Variants of a minibinder against a glycosyltransferase family 1 protein

Target, glycosyltransferase family 1 protein: MFEEKLDALAQMMAEHMAAPFPPGFRGLSIAGRDMVLLDADSYAYAAVVLEGPLEERRRAGLSRLTEAFEKVLPAIGDEYGAKYYTHVRDMAVLAAEIETLRDK

Starting binder: SSLAGFEGSEEDLKEFMEIVRKDFDEAIEKLKKVKDPEEIGEIAASIANTLAADVQLANYLFRRSEKKRKRFKEFIEELREELKEVLEELS

Folding the sequences together gives this model.
Amino acid sequence: MFEEKLDALAQMMAEHMAAPFPPGFRGLSIAGRDMVLLDADSYAYAAVVLEGPLEERRRAGLSRLTEAFEKVLPAIGDEYGAKYYTHVRDMAVLAAEIETLRDK
Amino acid sequence: SSLAGFEGSEEDLKEFMEIVRKDFDEAIEKLKKVKDPEEIGEIAASIANTLAADVQLANYLFRRSEKKRKRFKEFIEELREELKEVLEELS
């Protein structure tokens, strides 16, 4: 179960890397979030979770990151952009779920 | 996508390196167009963090081959040097 979630996380990260970044989103801010940084931060959190447990400070940061998508996703008008960032959200949520299972 | 079926082959390594190179080159081209020093710093840090994340993903994908992990890490170090050179030119 735990290893299956790590495999799924790695698979989502690979799928993310293979997907082209949405045209016109570099330099764009939506709902107060720079879209490039949101993408990169989500991928970076997933990478650290794939390596091992997060420190408590970082867990709080991951939690806040996953919450940001609640305002961001509805505000994306571009169909491909919305699909791309839905995948990014799902990747970050899976990373957060793994951390919840690790929390003692 | 083809990466979703990753089996850790030599072909997989080459494909992953090509994707990383393309993403990095695009990010560098955008970085070169930025004039605000604070924004330059933020984008450069984002690029560096993405490269570090790429290494962690590769460590997982190629966990059965130390040779492939070493080759990928060397590739990322070359990209890190390229980023440093770009930042020196922008300073």
């Amino acid at each position: 179960m735990f290893e299956e979630k790590l495999d799924a996380l790695a698979q989502m990260m690979a799928e993310h890397m293979a997907a082209p970044f949405p045209p016109g989103f570099r330099g764009l801010s939506i709902a107060g979030r720079d879209m490039v940084l949101l993408d990169a931060d989500s991928y970076a959190y997933a990478a650290v979770v794939l390596e091992g447990p997060l420190e408590e400070r970082r867990r709080a940061g991951l939690s806040r990151l996953t919450e940001a998508f609640e305002k961001v996703l509805p505000a994306i008008g571009d169909e491909y952009g919305a699909k791309y960032y839905t995948h990014v959200r799902d990747m970050a949520v899976l990373a957060a779920e793994i951390e919840t299972l690790r929390d003692k | 996508s083809s990466l979703a079926g990753f089996e850790g082959s030599e072909e997989d390594l080459k494909e992953f390196m090509e994707i990383v190179r393309k993403d990095f080159d695009e990010a560098i081209e955008k970085l070169k167009k930025v004039k605000d020093p604070e924004e330059i710093g933020e984008i450069a840090a984002s690029i560096a963090n993405t490269l570090a994340a790429d290494v962690q993903l590769a460590n997982y994908l190629f966990r059965r081959s130390e040779k492939k992990r070493k080759r990928f890490k060397e590739f990322i170090e070359e990209l890190r040097e390229e980023l440093k050179e770009v930042l020196e030119e922008l300073s």

All structures and effects on binding described here were predicted by computation, and none was measured.

1. Lys30→Phe replaced a lysine in the binder's first helix that lay against Arg26, in a loop of the target. The variant was predicted to bind far worse than the starting design, which remained the running best. It could not be placed on the target with confidence, so no new contacts were available to explain the loss.

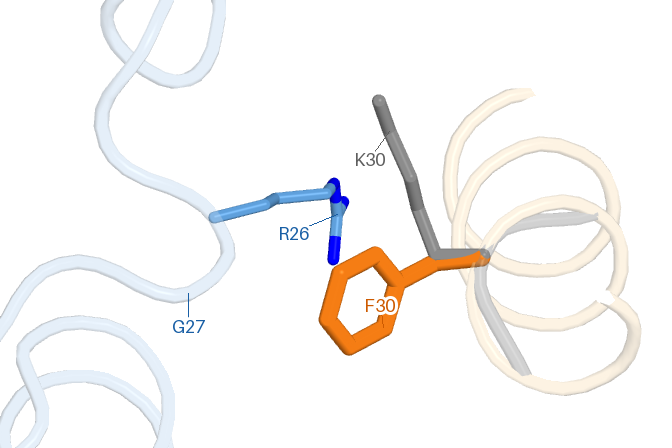
Lys30→Phe overlaid on the earlier pose, with the old side chain in gray, the new one in orange, and target Arg26 and Gly27 in blue. Only one of the repeated predictions is pictured each time, with dashes for its possible hydrogen bonds; some don't hold up in repeat predictions, and the text doesn't count them.

2. Leu57→Tyr altered a residue of the binder's second helix that packed against target Ala10, Met13 and Tyr43. Predicted binding was far worse, and the mutation was dropped. No reliable binding mode emerged, possibly because the long phenol side chain did not fit the space that leucine had filled against the target's helices.

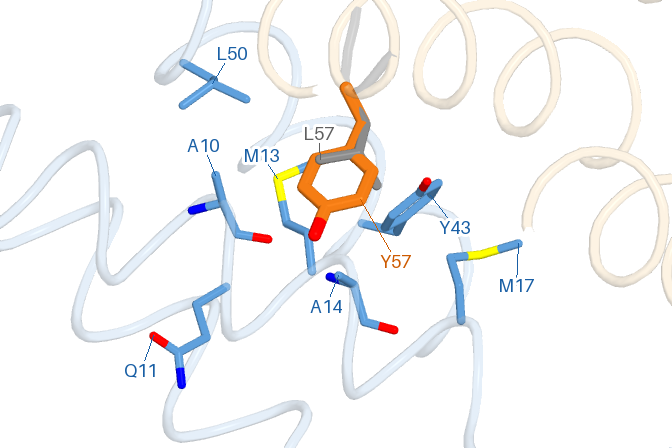
Leu57→Tyr overlaid on the earlier pose, near target Ala10, Met13, Ala14 and Tyr43.

3. Lys30→Tyr + Leu57→Tyr changed both the binder lysine beside target Arg26 and the leucine on target Ala10, Met13 and Tyr43. This variant was predicted to bind far worse and was set aside. Its placement was uncertain. Binder Tyr57 had been damaging alone, so the effect of Tyr30 could not be separated.

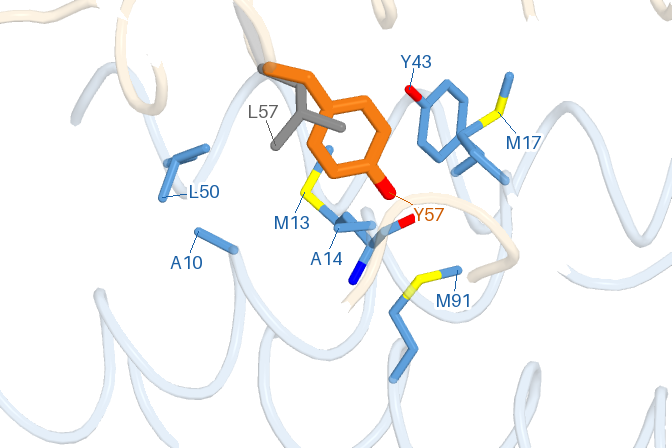
Leu57→Tyr in the double variant, overlaid on the earlier pose near target Ala10, Met13 and Tyr43.

4. Asp54→Leu removed a carboxylate on the binder's second helix that was hydrogen-bonded to target Tyr43. The starting design stayed ahead, as the variant was predicted to bind far worse. No dependable complex was obtained. A leucine side chain cannot form hydrogen bonds, which suggested that the target tyrosine needed a polar partner here.

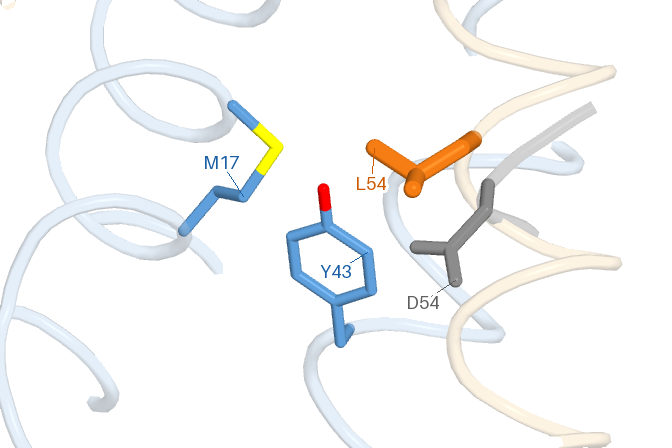
Asp54→Leu with target Met17 and Tyr43.

5. Lys30→Glu reversed the charge of the binder residue resting on target Arg26. Binding was predicted to be far worse, and the mutation was not kept. Although glutamate can pair with arginine, the binder found no well-defined position, so an opposite charge was apparently not enough at this site.

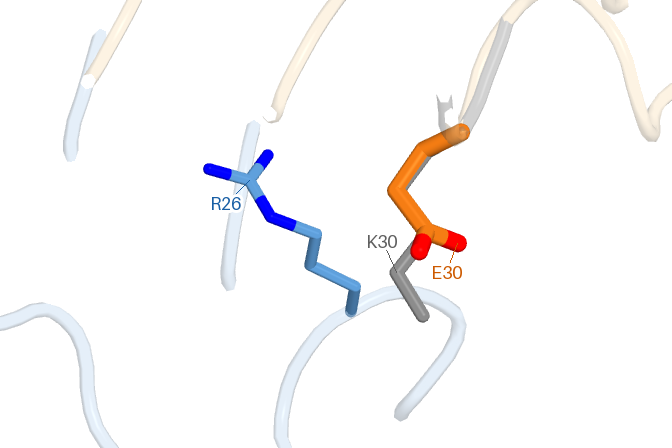
Lys30→Glu overlaid on the earlier pose beside target Arg26.

6. Tyr60→Met replaced a tyrosine on the binder's second helix that touched target Leu6, Asp7, Ala10 and Leu50 and hydrogen-bonded to that aspartate. The variant was predicted to bind worse, so tyrosine stayed. The new complex was uncertain. Methionine is hydrophobic but lacks the flat ring and the hydroxyl, either of which may have mattered on this partly polar patch.

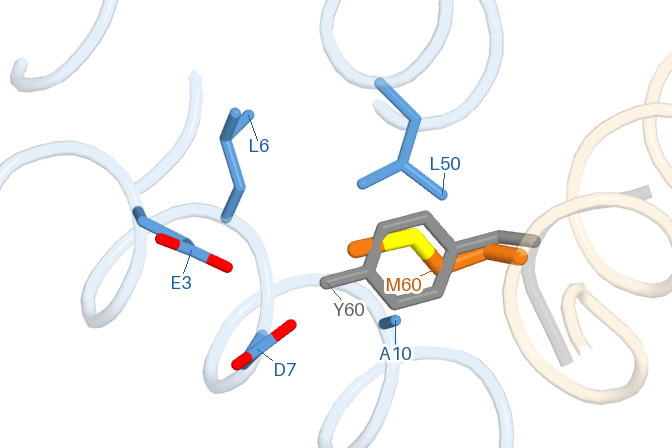
Tyr60→Met with target Glu3, Leu6, Asp7, Ala10 and Leu50.

7. Glu26→Arg + Gln56→Tyr changed a binder glutamate that formed a salt bridge with target Arg26 and a glutamine that lay on target Ala47 and Glu51. Predicted binding was about the same, and neither mutation was retained. The new arginine sat close to the like charge of target Arg26, while the tyrosine kept glutamine's contacts and added target Val48. Extra packing may have offset the repulsion, although neither mutation was tested alone.

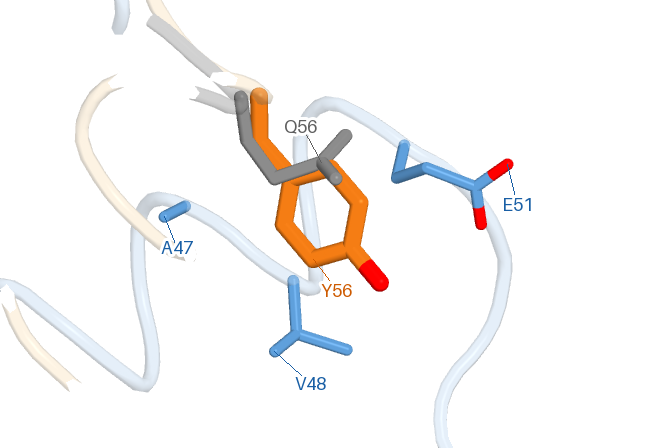
Gln56→Tyr with target Ala47, Val48 and Glu51.

8. Ile19→Tyr put an aromatic ring where the binder's first helix met target Met17 and Ala18. The variant was predicted to bind far worse and was discarded. Its contacts could not be assigned reliably. The compact, nonpolar isoleucine probably suited this close approach to a target helix better than a longer side chain with a polar tip.

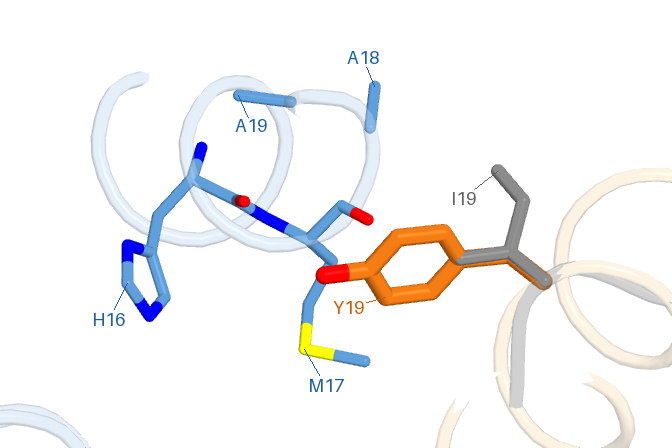
Ile19→Tyr overlaid on the earlier pose, near target His16, Met17, Ala18 and Ala19.

9. Ser46→Glu changed a serine on the binder's second helix that only grazed target Val36, Leu37 and Ala40. With predicted binding far worse, the starting design remained the running best. No convincing arrangement of the two proteins was found. Glutamate may have crowded this hydrophobic patch or buried a charge against it.

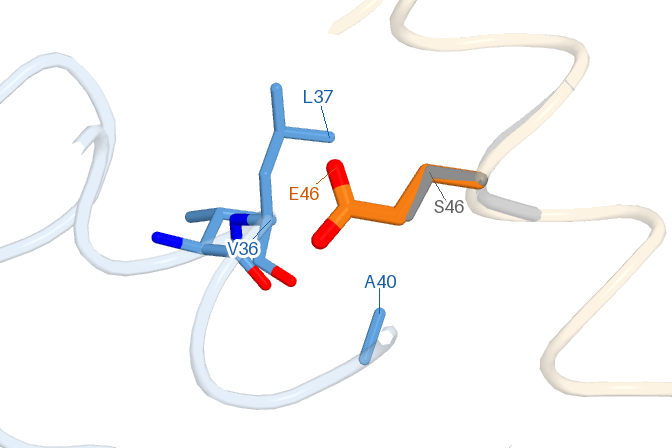
Ser46→Glu overlaid on the earlier pose, near target Val36, Leu37 and Ala40.

10. Phe16→Met + Lys22→Arg altered two residues of the binder's first helix: a phenylalanine against target Met17 and a lysine with no consistent target contact. The variant was predicted to bind far better and became the running best. Binder Met16 still touched target Met17, now joined by binder Val20, whereas the arginine had no regular partner. The flexible methionine may have let the helix settle more closely than a rigid ring allowed, but the gain could not be assigned to either mutation.

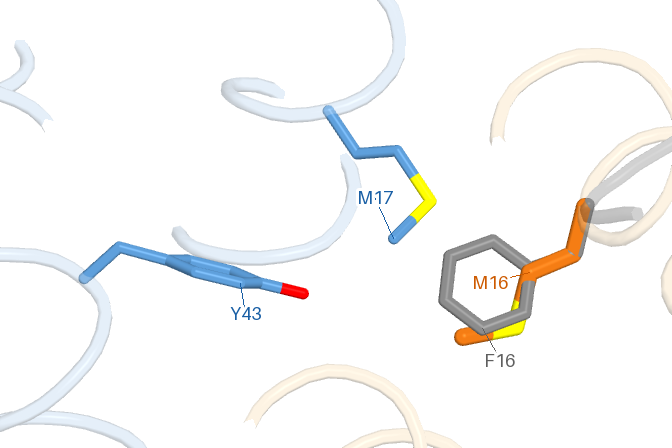
Phe16→Met with target Met17 and Tyr43.

11. Lys30→Phe was made on the new running best, in which the lysine packed against target Arg26 with their positive charges close together. This time the variant was predicted to bind better, and it was carried forward. The phenylalanine lay on target Arg26, which gained a salt bridge to binder Glu26. Binder Thr50 and Asp54 gained packing on target Tyr43, while binder Arg63 lost a salt bridge to target Asp7. The ring probably preserved contact with the arginine without repelling it. The contrast with variant 1 suggested that this benefit depended on binder Met16, Arg22 or both.

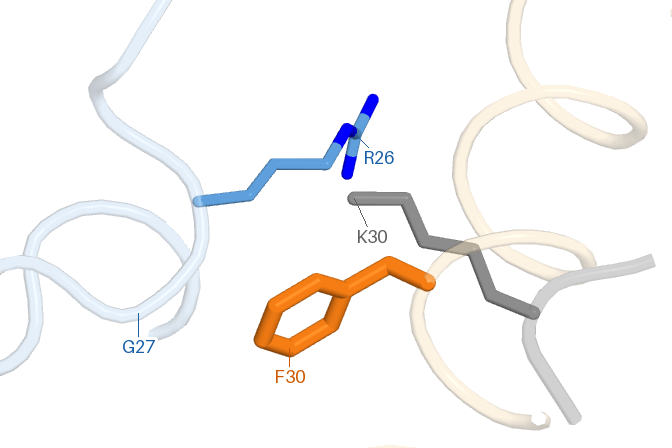
Lys30→Phe with target Arg26 and Gly27.

12. Ile43→Tyr replaced a residue on the binder's second helix that made no lasting contact with the target. Better binding was predicted, making this variant the running best. Binder Tyr43 hydrogen-bonded to target Asp34 and packed against target Asp34, Val36 and Leu37. Its length apparently brought a ring to the hydrophobic pair and a hydroxyl to the neighboring loop's carboxylate. Elsewhere, binder Arg22 gained a hydrogen bond to the backbone of target Ala18, and binder Leu57 reached target Ala14. Binder Val20 lost contact with target Met17, and binder Gln56 lost a hydrogen bond to target Glu51.

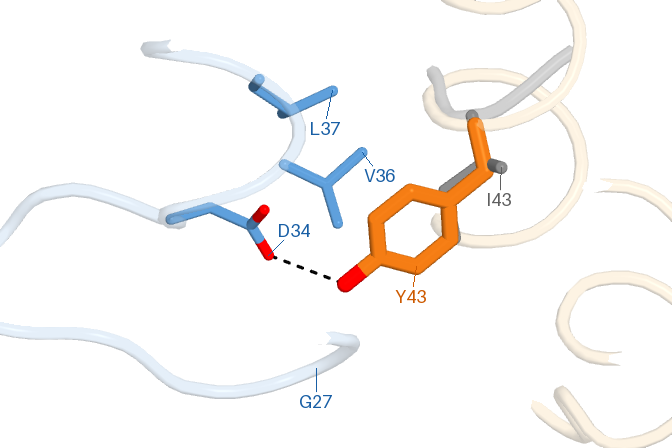
Ile43→Tyr with target Gly27, Asp34, Val36 and Leu37.

13. Tyr43→Ala shortened the binder side chain that contacted target Asp34, Val36 and Leu37. The variant was predicted to bind far worse, and tyrosine was retained. Alanine made no persistent contact, and the binder shifted, losing the interactions of its Arg22, Glu26 and Phe30 with target Ala18, Arg26 and Gly27, respectively. The tyrosine thus appeared to help position the first helix as well as its own.

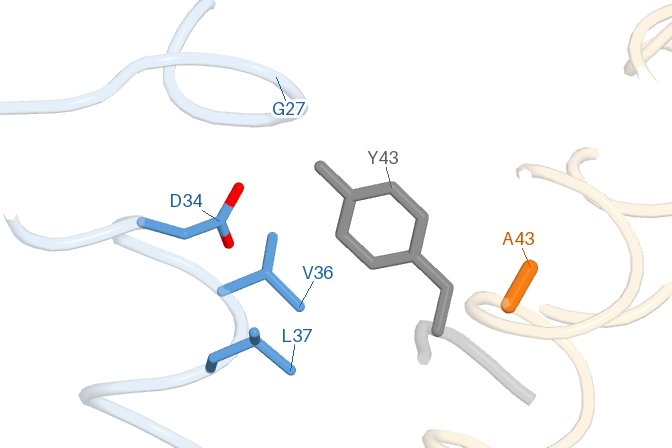
Tyr43→Ala with target Gly27, Asp34, Val36 and Leu37.

14. Glu26→Arg + Phe30→Lys replaced the binder's salt-bridge partner for target Arg26 and the ring covering target Arg26 and Gly27. Predicted binding was far worse, and both mutations were dropped. The lysine still packed against target Arg26, but the new arginine hardly reached it. Binder contacts with target Ala14, Ala18 and Ala47 were lost, although binder Val20 regained target Met17. Two positive side chains probably made a poor setting for the target arginine.

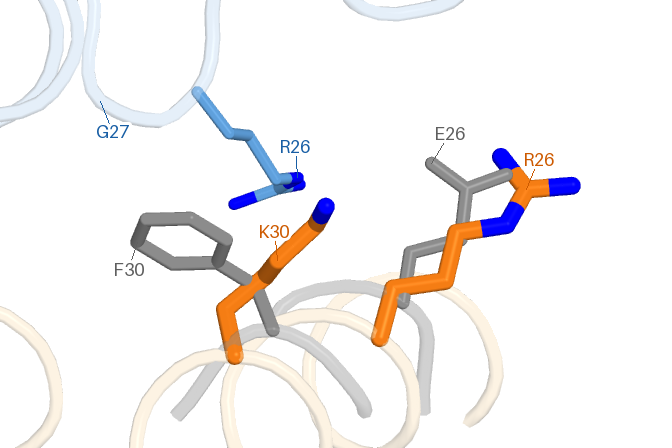
Glu26→Arg + Phe30→Lys with target Arg26 and Gly27.

15. Asp23→His changed a residue of the binder's first helix in marginal contact with target Met17 and Arg26. The variant was predicted to bind about as well as the running best and did not replace it. Histidine hydrogen-bonded to the backbone of target Met17 and touched target Pro20, but the bond from binder Arg22 to target Ala18 disappeared. One backbone bond may simply have been traded for another.

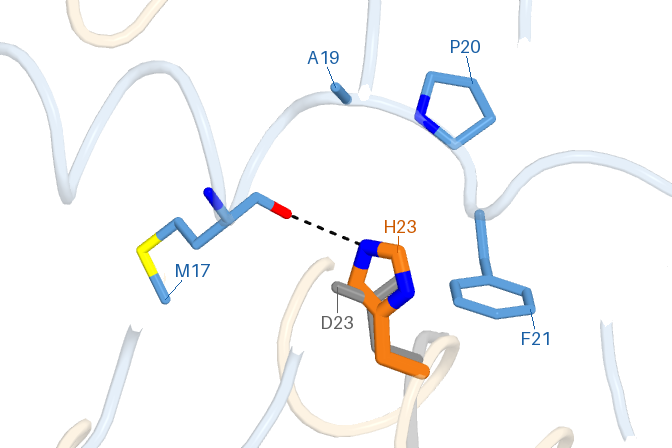
Asp23→His with target Met17, Ala19, Pro20 and Phe21.

16. Leu57→His replaced the binder leucine seated on target Ala10, Met13, Ala14 and Met17. Little change in binding was predicted, and leucine stayed. Histidine kept these contacts and hydrogen-bonded to target Tyr43 and the backbone of target Ala10. Binder Gln56 gained interactions with target Val48 and Glu51, and binder Arg63 paired with target Asp7, while binder Arg22 lost its backbone bond. Histidine, smaller than the tyrosine tried on the starting design, seemed to fit, but the cost of burying its polar atoms may have cancelled the gains.

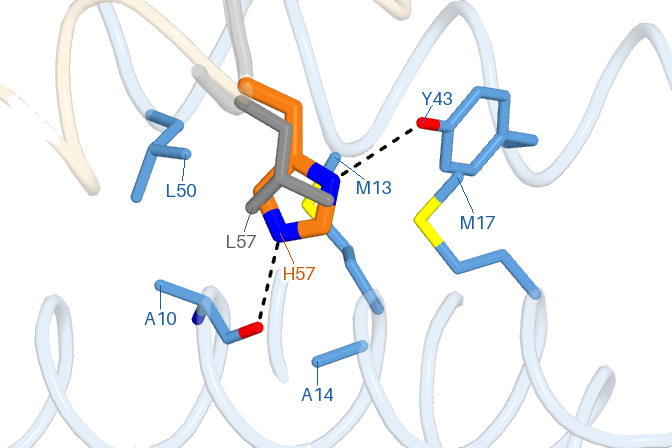
Leu57→His with target Ala10, Met13, Ala14, Met17 and Tyr43.

17. Leu3→Ser + Arg22→Lys changed a binder loop residue that brushed target Ala14 and the arginine bonded to the backbone of target Ala18. Predicted binding was essentially unchanged, and the running best stood. Neither new residue held a contact with the target, suggesting that the leucine and the arginine's hydrogen bond had contributed little.

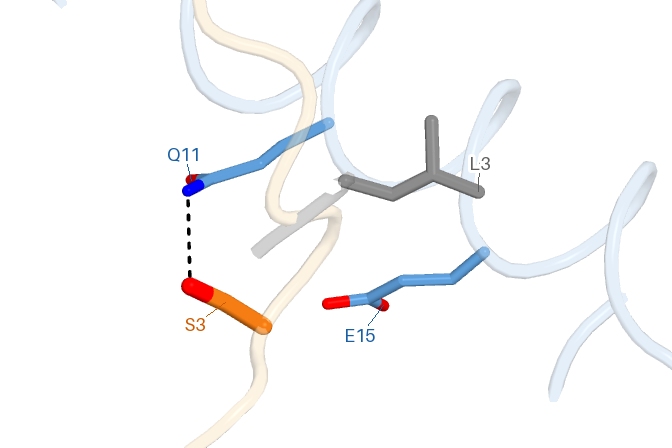
Leu3→Ser near target Gln11 and Glu15, with the old binder overlaid on the new pose.

The best design overall was variant 12, which carried Phe16→Met + Lys22→Arg + Lys30→Phe + Ile43→Tyr. It had a confidently modelled interface and was predicted to bind far better than the starting design.

Final binder: SSLAGFEGSEEDLKEMMEIVRRDFDEAIEFLKKVKDPEEIGEYAASIANTLAADVQLANYLFRRSEKKRKRFKEFIEELREELKEVLEELS

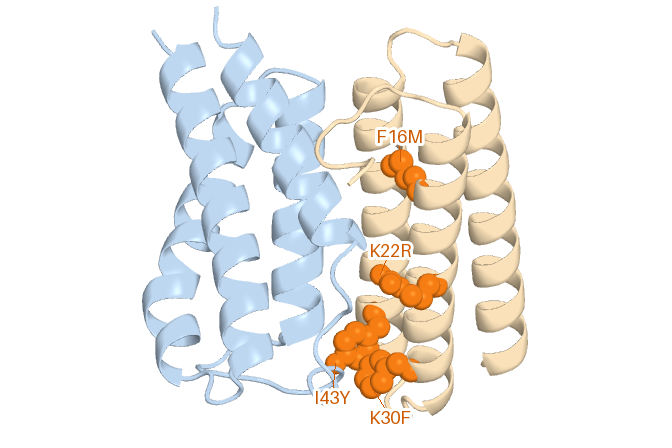
The final complex, with the target in pale blue, the binder in pale orange and side chains that differ from the start as orange spheres.

On the binder's first helix, the predictions favored nonaromatic hydrophobic side chains against target Met17 and Ala18, namely Ile19 and Met16, the latter tested only alongside a change at position 22. Once that pair of mutations was present, target Arg26 was best matched by an aromatic ring at binder position 30, with Glu26 supplying a salt bridge. On the second helix, they favored tyrosines at positions 43 and 60, each combining hydrophobic packing with a hydrogen bond to a target aspartate (Asp34 and Asp7, respectively). Between these, they favored a hydrogen-bonding partner for target Tyr43 at binder position 54 and a medium-sized residue, leucine or histidine, at 57.

Binder positions 3, 22 and 23 tolerated the changes tried. The predictions argued against alanine at binder position 43 and paired positive charges at 26 and 30 and, at least in the starting design, against tyrosine at 19 or 57, leucine at 54, methionine at 60 and glutamate at 30 or 46.